# A nanobody against a tail fiber assembly protein

The nanobody covers a surface of the tail fiber assembly protein built from short strands, loops and part of a helix. Aromatic side chains and backbone hydrogen-bonding groups lie there alongside a glutamate and a lysine.

Target sequence: MIYFSATTGGFYPQEWKEEYLATGSWPDDALLLTKKEQTKYWKHVPATGKMLGVMKGRPVWLDIPPLPAPHGDTLAALARRHRDAFIKTTDSITVIDYSIDDSPLTDTQRAELTATRAAYRAWPTVENWPRVELPELPQWLLIEAVNQGYIVPDWPPVV

Starting nanobody: QVQLVESGGGSVQAGGSLRLSCAASGTTFSNFNMGWFRQAPGKEREGVAALFTRGGTTYYADSVKGRFTVSLDNAKNTVYLQMNSLKPEDTALYYCAAMFANFPGPLRPEKYDYWGQGTQVTVSA

The two are predicted to dock like this:
């Protein structure tokens, strides 16, 4: 028997229910799949152009949404969004009293933070932009940015 | 009939970066929860990172947290493992894996339904 949760969009086999309950990970909205639903959705690959979705609390095959219409230079716009995501996420690291393990940033770390953010702000001026790698991050800054919610983008797109 | 193919492995010096890719044939990753696993010689296979694709939740082993990032590109139907600040102890055969269920231990390999062949990552001192 297989349950489905609309909230998580996931499947929950009853045979694991004791483990789900022990870890507090059984969803409050778990619904038992009907035989038809289980045959149609559980362990099945979607047809071309379809994806698993939720309708009225139950699984359904949906069409993959169309891509948004282009707005001017779409590749350049996406590149700027990646640059802006880094700047936005690292704004919190720039505060004067930012600390790692109760220690303030070293002078070297502050200089690296400033230089890296400057490189990101200048990134649109580099040769062959926007199809170039994002500027590299010092190891400590990558770790801190990820801890603040930064997601490293896959850039540039493969041709 | 789902096949997973890893790529992007190689040799790198300590402190370097690699990006692993996992492509699935015949499906979209929106149907699966994905995991990255590794096995060093003489060691058990261990979970590295996982992604519940429909909810976007990510999980990381403590040994890689802050250094590795798992992500999904739906347009390319590819899951990535970005590995930064690589250490010699990261040397292993890296596998991508997929499961249909939202299992509460997504870094445990025994719950995964499909496995790739693996790609070798070697990190020299």
């Amino acid at each position: 028997m297989i349950y489905f949760s609309a909230t998580t969009g996931g499947f929950y086999p009853q045979e694991w229910k004791e483990e789900y309950l022990a870890t507090g990970s059984w969803p409050d909205d778990a619904l038992l799949l009907t035989k038809k639903e289980q045959t149609k959705y559980w362990k099945h690959v979607p047809a071309t152009g379809k994806m698993l979705g939720v309708m009225k609390g139950r699984p359904v095959w949906l069409d993959i949404p169309p891509l948004p219409a282009p707005h001017g230079d779409t590749l350049a716009a996406l590149a700027r969004r990646h640059r802006d995501a880094f700047i936005k996420t690292t704004d919190s690291i720039t505060v004067i009293d930012y600390s790692i393990d109760d220690s303030p940033l070293t002078d070297t770390q502050r200089a690296e933070l400033t230089a890296t953010r400057a490189a990101y702000r200048a990134w649109p001026t580099v040769e062959n932009w926007p199809r170039v790698e994002l500027p590299e991050l010092p190891q400590w800054l990558l770790i801190e940015a990820v801890n603040q919610g930064y997601i490293v983008p896959d850039w540039p797109p493969v041709v | 009939q789902v096949q997973l193919v890893e790529s992007g492995g190689g040799s790198v010096q300590a402190g370097g970066s690699l990006r692993l890719s996992c492509a699935a044939s015949g499906t979209t990753f929106s149907n699966f929860n994905m995991g990255w696993f590794r096995q060093a010689p003489g060691k058990e296979r261990e979970g590295v990172a996982a992604l519940f694709t429909r909810g976007g939740t990510t999980y990381y082993a403590d040994s890689v947290k802050g250094r590795f990032t798992v992500s999904l590109d739906n347009a390319k139907n590819t899951v990535y493992l970005q590995m930064n600040s690589l250490k010699p102890e990261d040397t292993a055969l890296y596998y991508c894996a997929a499961m249909f269920a939202n299992f509460p231990g997504p870094l445990r390999p025994e719950k995964y339904d499909y496995w790739g062949q693996g790609t070798q990552v070697t990190v020299s001192a």

Residues are numbered sequentially along each chain, not by an antibody scheme. All structures and effects on binding here are computed, so they are plausible guesses and not measurements.

At the outset, the binder's CDR3 loop lies across target Phe11 to Pro13, Trp16, Glu19, Tyr20, Trp42 and Lys43. CDR1 meets target Val45 and Pro46, and CDR2 meets target Gly9 and Leu52. Every mutation is in the binder and is made on the current lead, initially the starting design.

## CDR3 and CDR2 along the target's N-terminal region

The first mutant has glycine in place of Ala101 and leucine in place of Pro104, both in CDR3. The alanine rests on target Pro13 and Trp42, the proline on target Glu19, Tyr20 and Thr23. One would expect this mutant to bind more weakly than the starting design. No reliable binding pose emerges. Both mutations could loosen the loop, but their effects cannot be separated.

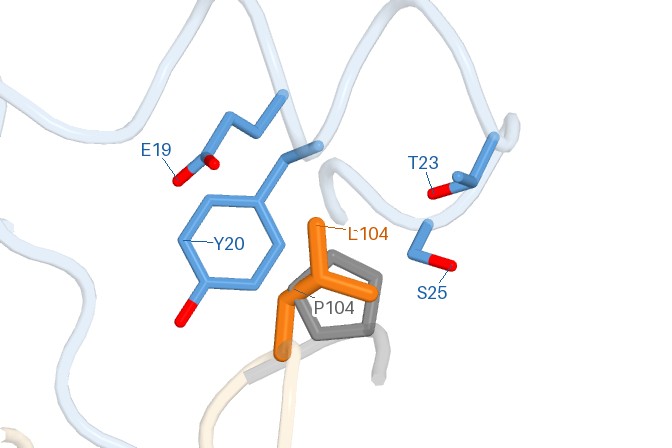
Leucine in place of Pro104, with the old side chain gray, the new one orange, and target Glu19, Tyr20 and Thr23 blue. Here and below, any dashes link polar atoms that lie close in one sampled model; only those that persist from model to model count as bonds in the text.

Next come isoleucine in place of Gly55, a CDR2 residue that only grazes target Thr8, and tyrosine in place of Phe103, a CDR3 residue lying against target Trp16 and Glu19. Predicted affinity rises, and this mutant becomes the current lead. The binder shifts, setting Ile55 against target Thr8 and Tyr103 against target Pro13 and Trp16. Binder Asn31 gains a hydrogen bond to the backbone of target Leu52, while binder Ala101 and Pro104 reach target Phe11 and Trp16, respectively. A closer fit across the loops may explain the gain, which this mutant alone cannot assign to either mutation.

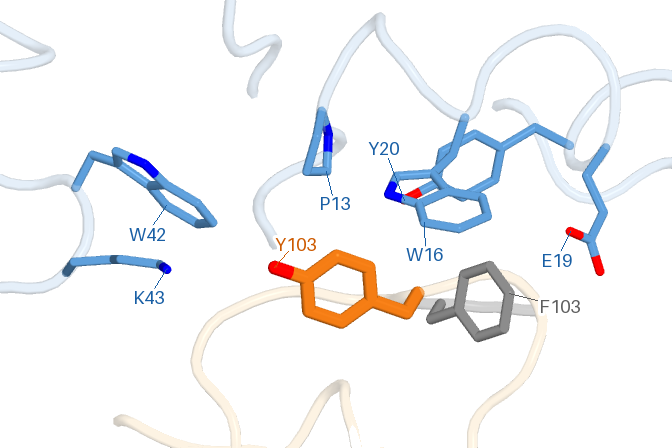
Tyrosine in place of Phe103, among target Pro13, Trp16, Glu19 and Trp42.

Tyrosine goes in place of Lys111, which leans on target Trp16 from CDR3. Relative to the current lead, this makes the modelled interaction much stronger, and the mutation is carried forward. Tyr111 also contacts Trp16, and binder Thr28 now meets target Ile64. An aromatic ring probably offers the tryptophan a broader, more rigid partner than a flexible, charged lysine does.

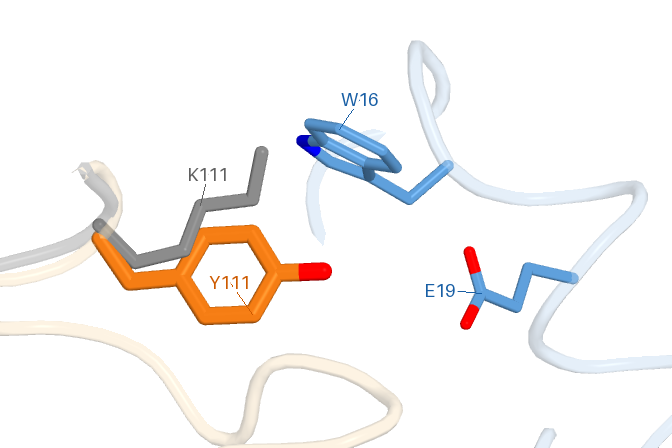
Tyrosine in place of Lys111 near target Trp16 and Glu19, with the old binder overlaid on the new pose.

## CDR1 beside target Val45

Tryptophan in place of Phe32 enlarges a CDR1 residue that just brushes target Val45. The prediction is that it impairs binding, so the current lead stands. The larger ring still hardly reaches Val45. Binder Phe100 picks up target Phe11, but binder Thr28 loses target Ile64. The added bulk may disturb CDR1 without filling any useful space.

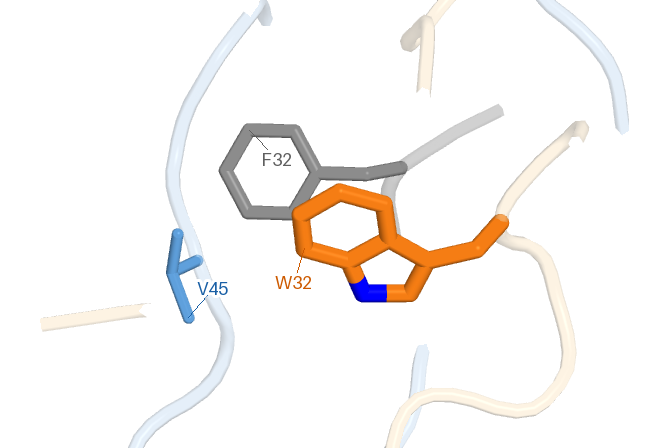
Tryptophan in place of Phe32, beside target Val45.

## The target's aromatic patch and neighboring strand

Arginine in place of Tyr103 changes the ring that sits on target Pro13 and Trp16. Checked in silico, it looks like a large downgrade and is dropped. The binder can no longer be placed with confidence. A flexible, charged side chain presumably suits these largely nonpolar rings poorly.

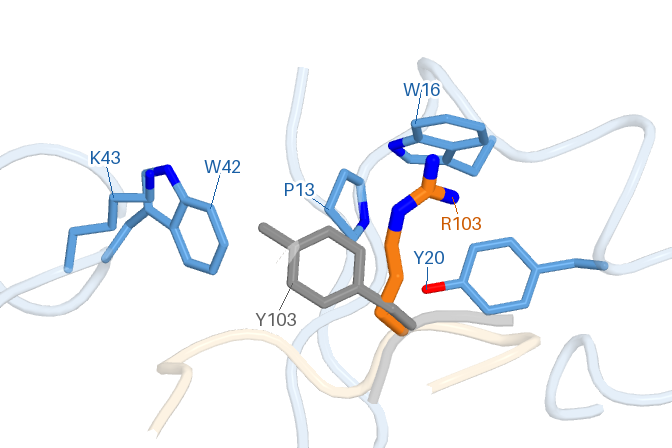
Arginine in place of Tyr103, overlaid on the earlier pose near target Pro13, Trp16 and Lys43.

This mutant has phenylalanine in place of Arg54 in CDR2 and glycine in place of Asn102 in CDR3. The arginine lies against target Gly9 and hydrogen-bonds to the target backbone there and at Leu52. The asparagine touches and hydrogen-bonds to target Tyr12, while its backbone bonds to target Tyr20 and the backbone of target Phe11. The computed result for binding is a large loss relative to the current lead, which is kept. There is no trustworthy pose to inspect. Removing polar side chains from this network is a likely cause, though either mutation could dominate.

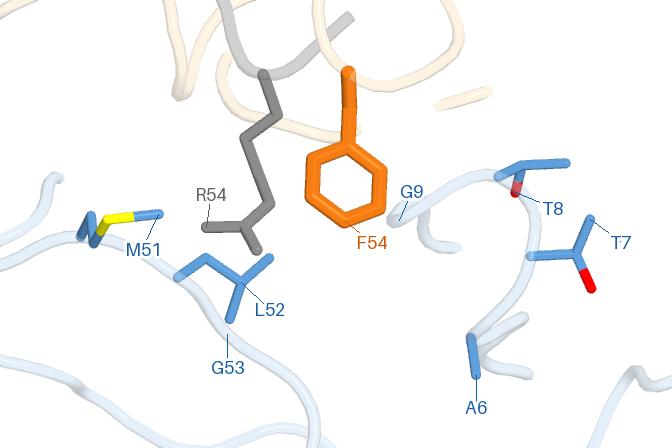
Phenylalanine in place of Arg54, near target Thr8, Gly9 and Leu52.

Leucine in place of Ile55, which contacts target Thr8, is paired with lysine in place of Tyr111, which contacts target Trp16. One would expect this mutant to bind far more weakly than the current lead, and it is set aside. Both new residues keep the same partners, so the contacts do not explain the drop. Undoing the favorable change at position 111 probably accounts for much of it, and leucine's share is unknown.

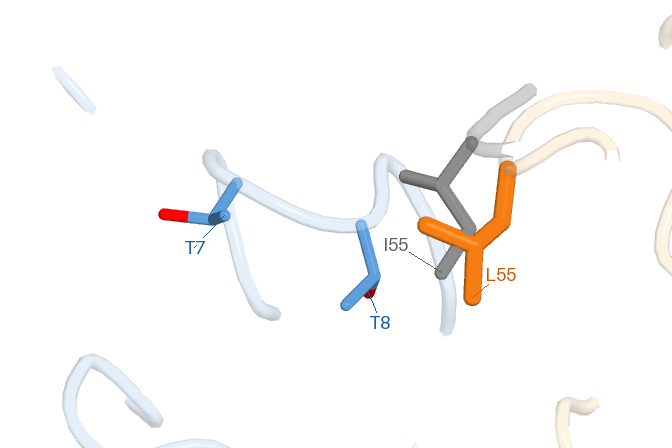
Leucine in place of Ile55, beside target Thr7 and Thr8.

Phenylalanine in place of Tyr103 removes only the hydroxyl from the ring on target Pro13 and Trp16. Predicted affinity falls, so tyrosine stays. Phenylalanine touches the same residues, leaving the hydroxyl's role unexplained. The comparison does suggest that tyrosine contributes to the gain seen when it arrives together with Ile55.

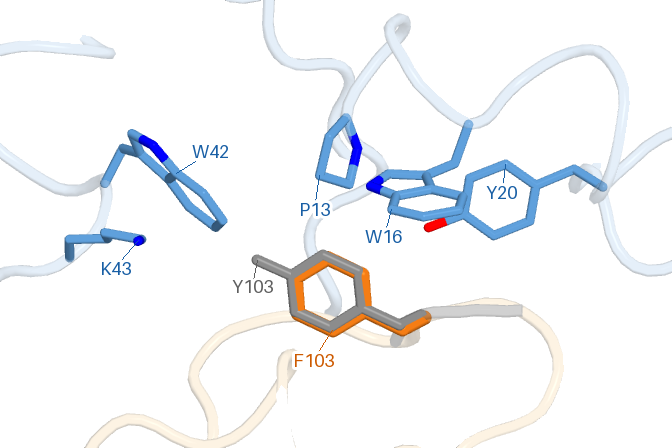
Phenylalanine in place of Tyr103, among target Pro13, Trp16, Tyr20 and Trp42.

Histidine goes in place of Asn102, the residue hydrogen-bonded to target Phe11, Tyr12 and Tyr20. This makes the modelled interaction much weaker, and the current lead is unchanged. Histidine keeps the backbone bonds and rests against target Gly10 and Tyr12, but the hydrogen bond to Tyr12 disappears, as does binder Thr28's contact with target Ile64. Asparagine seems to supply a polar geometry that the larger ring cannot reproduce.

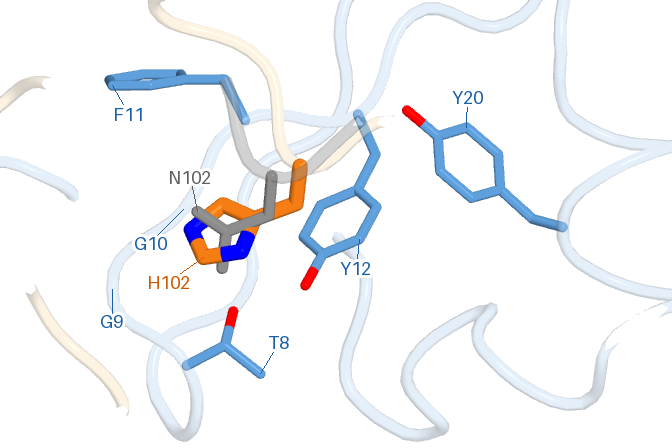
Histidine in place of Asn102, near target Gly10, Phe11, Tyr12 and Tyr20.

## CDR1 beside target Met51

Tyrosine in place of Ser30 puts a ring where CDR1 only skims target Met51. It probably makes no difference to predicted binding and is not adopted. The tyrosine does settle against Met51, but a contact at the edge of the interface may gain too little to offset the cost of holding the ring still.

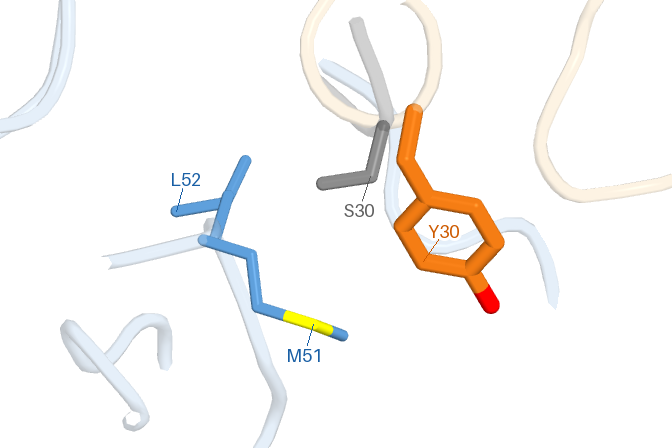
Tyrosine in place of Ser30 near target Met51 and Leu52, with the old binder overlaid on the new pose.

## Around target Trp16, Trp42 and Lys43

Lysine goes in place of Tyr103, over target Pro13 and Trp16. In silico this looks like a major downgrade, so tyrosine remains. As with arginine, no dependable pose is found. Losing the ring and bringing a positive charge near target Lys43 may both contribute.

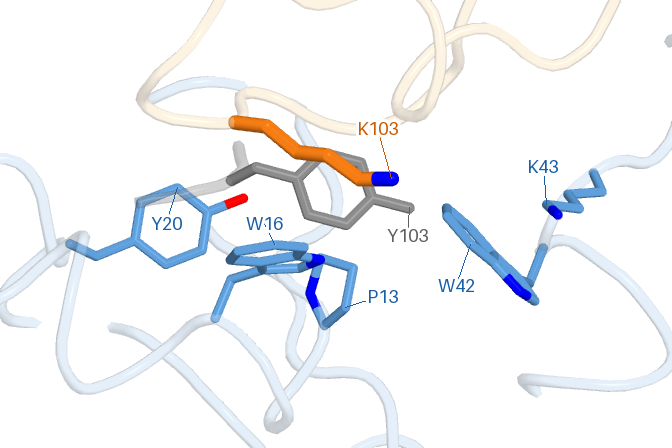
Lysine in place of Tyr103, among target Pro13, Trp16, Trp42 and Lys43.

Tryptophan in place of Ile55, on target Thr8, comes with glutamate in place of Tyr103, on target Pro13 and Trp16. The result for predicted binding is a heavy loss, and neither mutation is kept. The binder's placement is uncertain. The result fits a patch that disfavors either charge at position 103, although the bulky tryptophan could also be responsible.

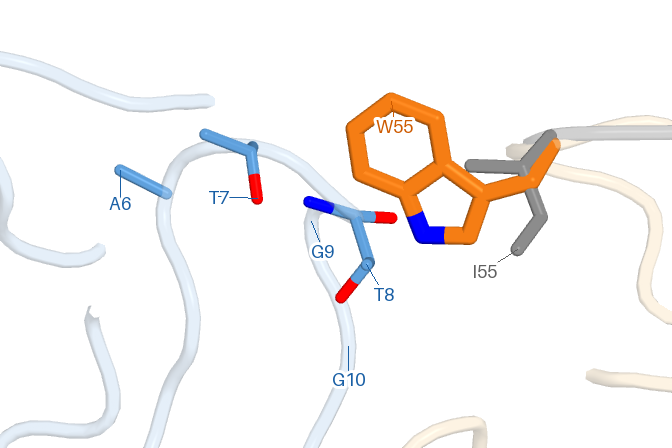
Tryptophan in place of Ile55, overlaid on the earlier pose near target Thr7, Thr8 and Gly9.

Isoleucine in place of Phe100 changes the CDR3 residue that spans target Trp42, Lys43 and His44. One would expect much weaker binding than with the current lead, which stays. Isoleucine holds on to Lys43 and reaches target Phe11, but loses Trp42 and His44. A short, branched side chain apparently cannot cover this loop as a flat ring does.

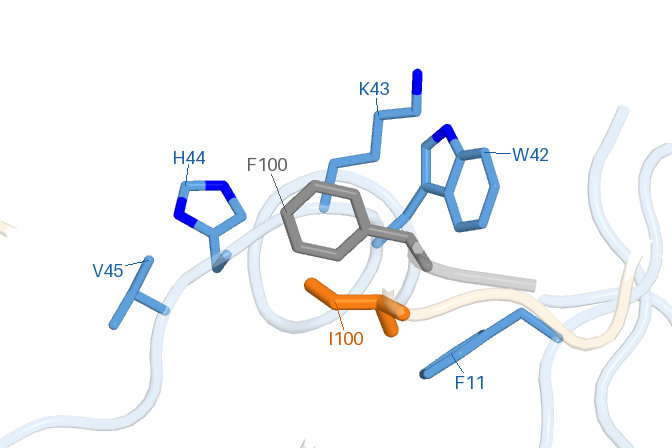
Isoleucine in place of Phe100, near target Phe11, Trp42, Lys43 and His44.

Methionine in place of Tyr103, on target Pro13 and Trp16, is combined with aspartate in place of Tyr114, a CDR3 residue in faint contact with target Val45. Computed affinity falls sharply, and the mutant is discarded. Met103 lies on target Trp16 and Tyr20, while Asp114 finds no stable partner. Binder Phe100, Ala101 and Pro104 lose target His44, Phe11 and Trp16, respectively. Binder Arg54 gains packing against target Leu52, and binder Tyr111 hydrogen-bonds to target Glu19. Looser CDR3 packing probably outweighs these additions, but neither mutation can be singled out.

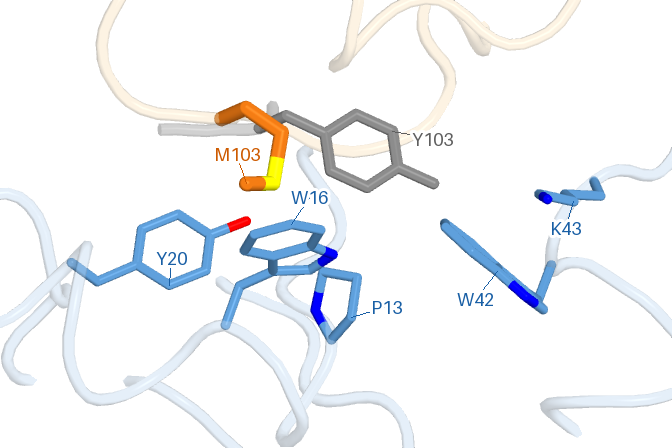
Methionine in place of Tyr103, among target Pro13, Trp16 and Tyr20.

Glycine goes in place of Asp113, the CDR3 residue that forms a salt bridge with target Lys43. This makes the predicted interaction far weaker, so aspartate is retained. No convincing pose remains. Glycine cannot pair with the lysine and may also make the base of the loop too flexible.

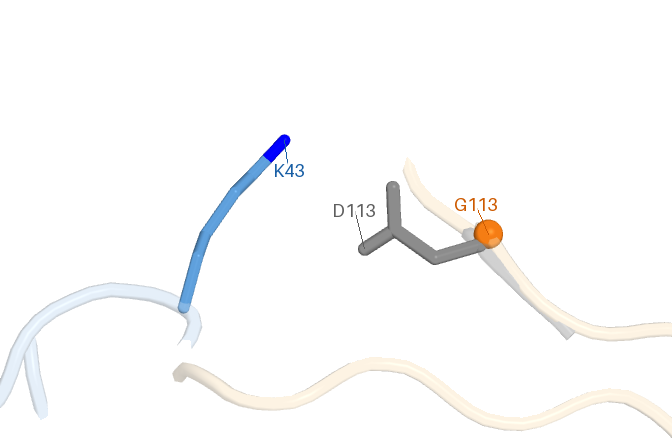
Glycine in place of Asp113, overlaid on the earlier pose beside target Lys43.

Leucine in place of Phe100 revisits the contact with target Trp42, Lys43 and His44. By the computation it probably impairs binding, and phenylalanine stays. The pose shifts, and leucine touches only Lys43. Binder Tyr114 gains target Val45, while binder Ala101 loses target Pro13. The penalty is smaller than with isoleucine, but both suggest that hydrophobicity alone does not replace the ring.

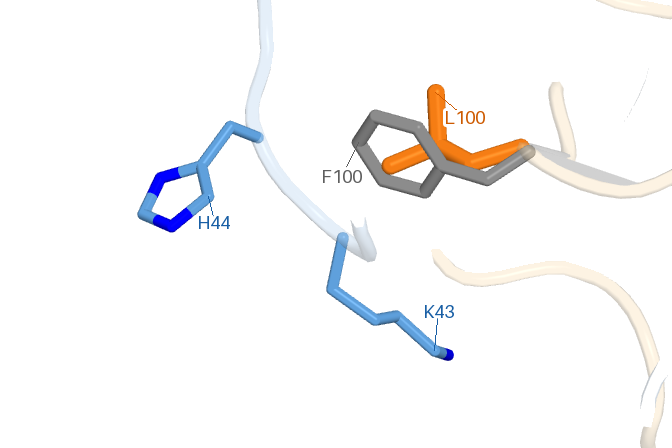
Leucine in place of Phe100 near target Lys43 and His44, with the old binder overlaid on the new pose.

## The edges at target Thr8 and Ile64

Tyrosine goes in place of Ile55, the CDR2 contact with target Thr8. Checked in silico, it looks like a wash, and the current lead keeps isoleucine. Tyrosine also rests on Thr8, while binder Arg54 loses its hydrogen bond to the backbone of target Leu52. The position appears to accept more than one bulky shape.

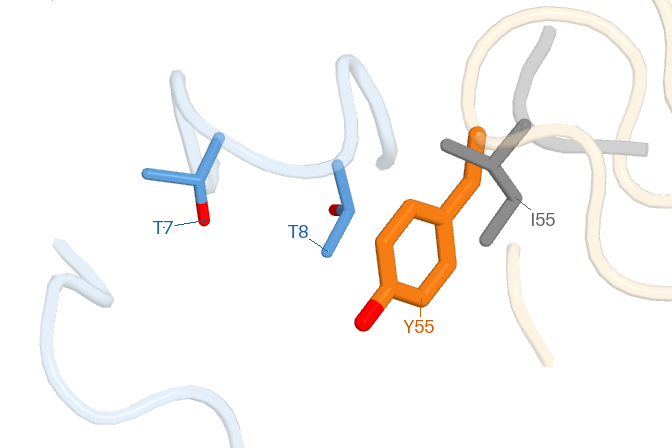
Tyrosine in place of Ile55, beside target Thr7 and Thr8.

Methionine in place of Thr28, which meets target Ile64 from CDR1, is paired with alanine in place of Tyr111, which meets target Trp16. The modelled result for binding is a large loss relative to the current lead, and neither mutation is adopted. The binder shifts, Met28 only grazes target Ile64 and Leu67, and Ala111 makes no lasting contact. Losing the ring on Trp16 would fit the other results at position 111, though methionine may add to the cost.

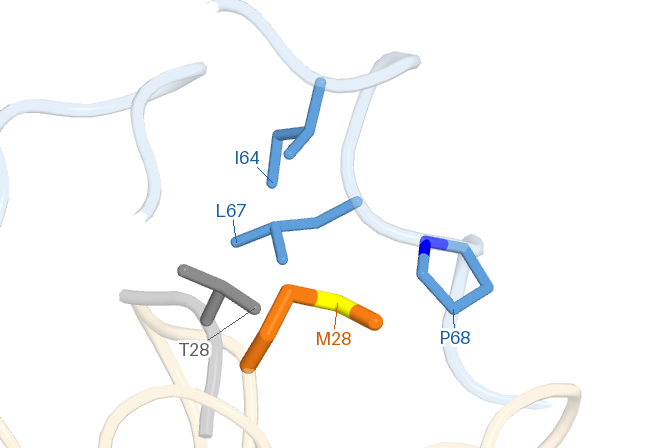
Methionine in place of Thr28 near target Ile64, Leu67 and Pro68, with the old binder overlaid on the new pose.

## The whole interface

The best design carries isoleucine in place of Gly55, tyrosine in place of Phe103 and tyrosine in place of Lys111. It is predicted to bind far better than the starting nanobody, with a confidently modelled interface.

Final sequence: QVQLVESGGGSVQAGGSLRLSCAASGTTFSNFNMGWFRQAPGKEREGVAALFTRIGTTYYADSVKGRFTVSLDNAKNTVYLQMNSLKPEDTALYYCAAMFANYPGPLRPEYYDYWGQGTQVTVSA

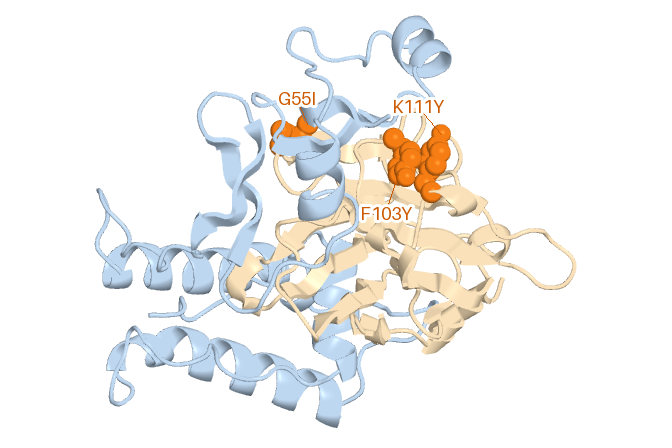
The final complex, with the target pale blue, the binder pale orange, and the side chains that differ from the start as orange spheres.

The predictions favor a binder whose CDR3 brings aromatic rings to the target's own rings. That means tyrosine at 111 against target Trp16, tyrosine at 103 against target Pro13 and Trp16, and phenylalanine at 100 across target Trp42 to His44. They also favor specific polar partners: asparagine at 102 for target Tyr12, and aspartate at 113 for target Lys43.

Binder Arg54, Ala101 and Pro104 look worth keeping, though each is changed only alongside another residue. The salt bridges from binder Arg108 to target Glu19 and from binder Lys76 to target Asp154 remain untested. Binder positions 30 and 55 accept tyrosine without a predicted gain.

The predictions argue against a charge at binder position 103, aliphatic replacements at 100, histidine at 102, glycine at 113, tryptophan at 32, and giving up the ring at 111.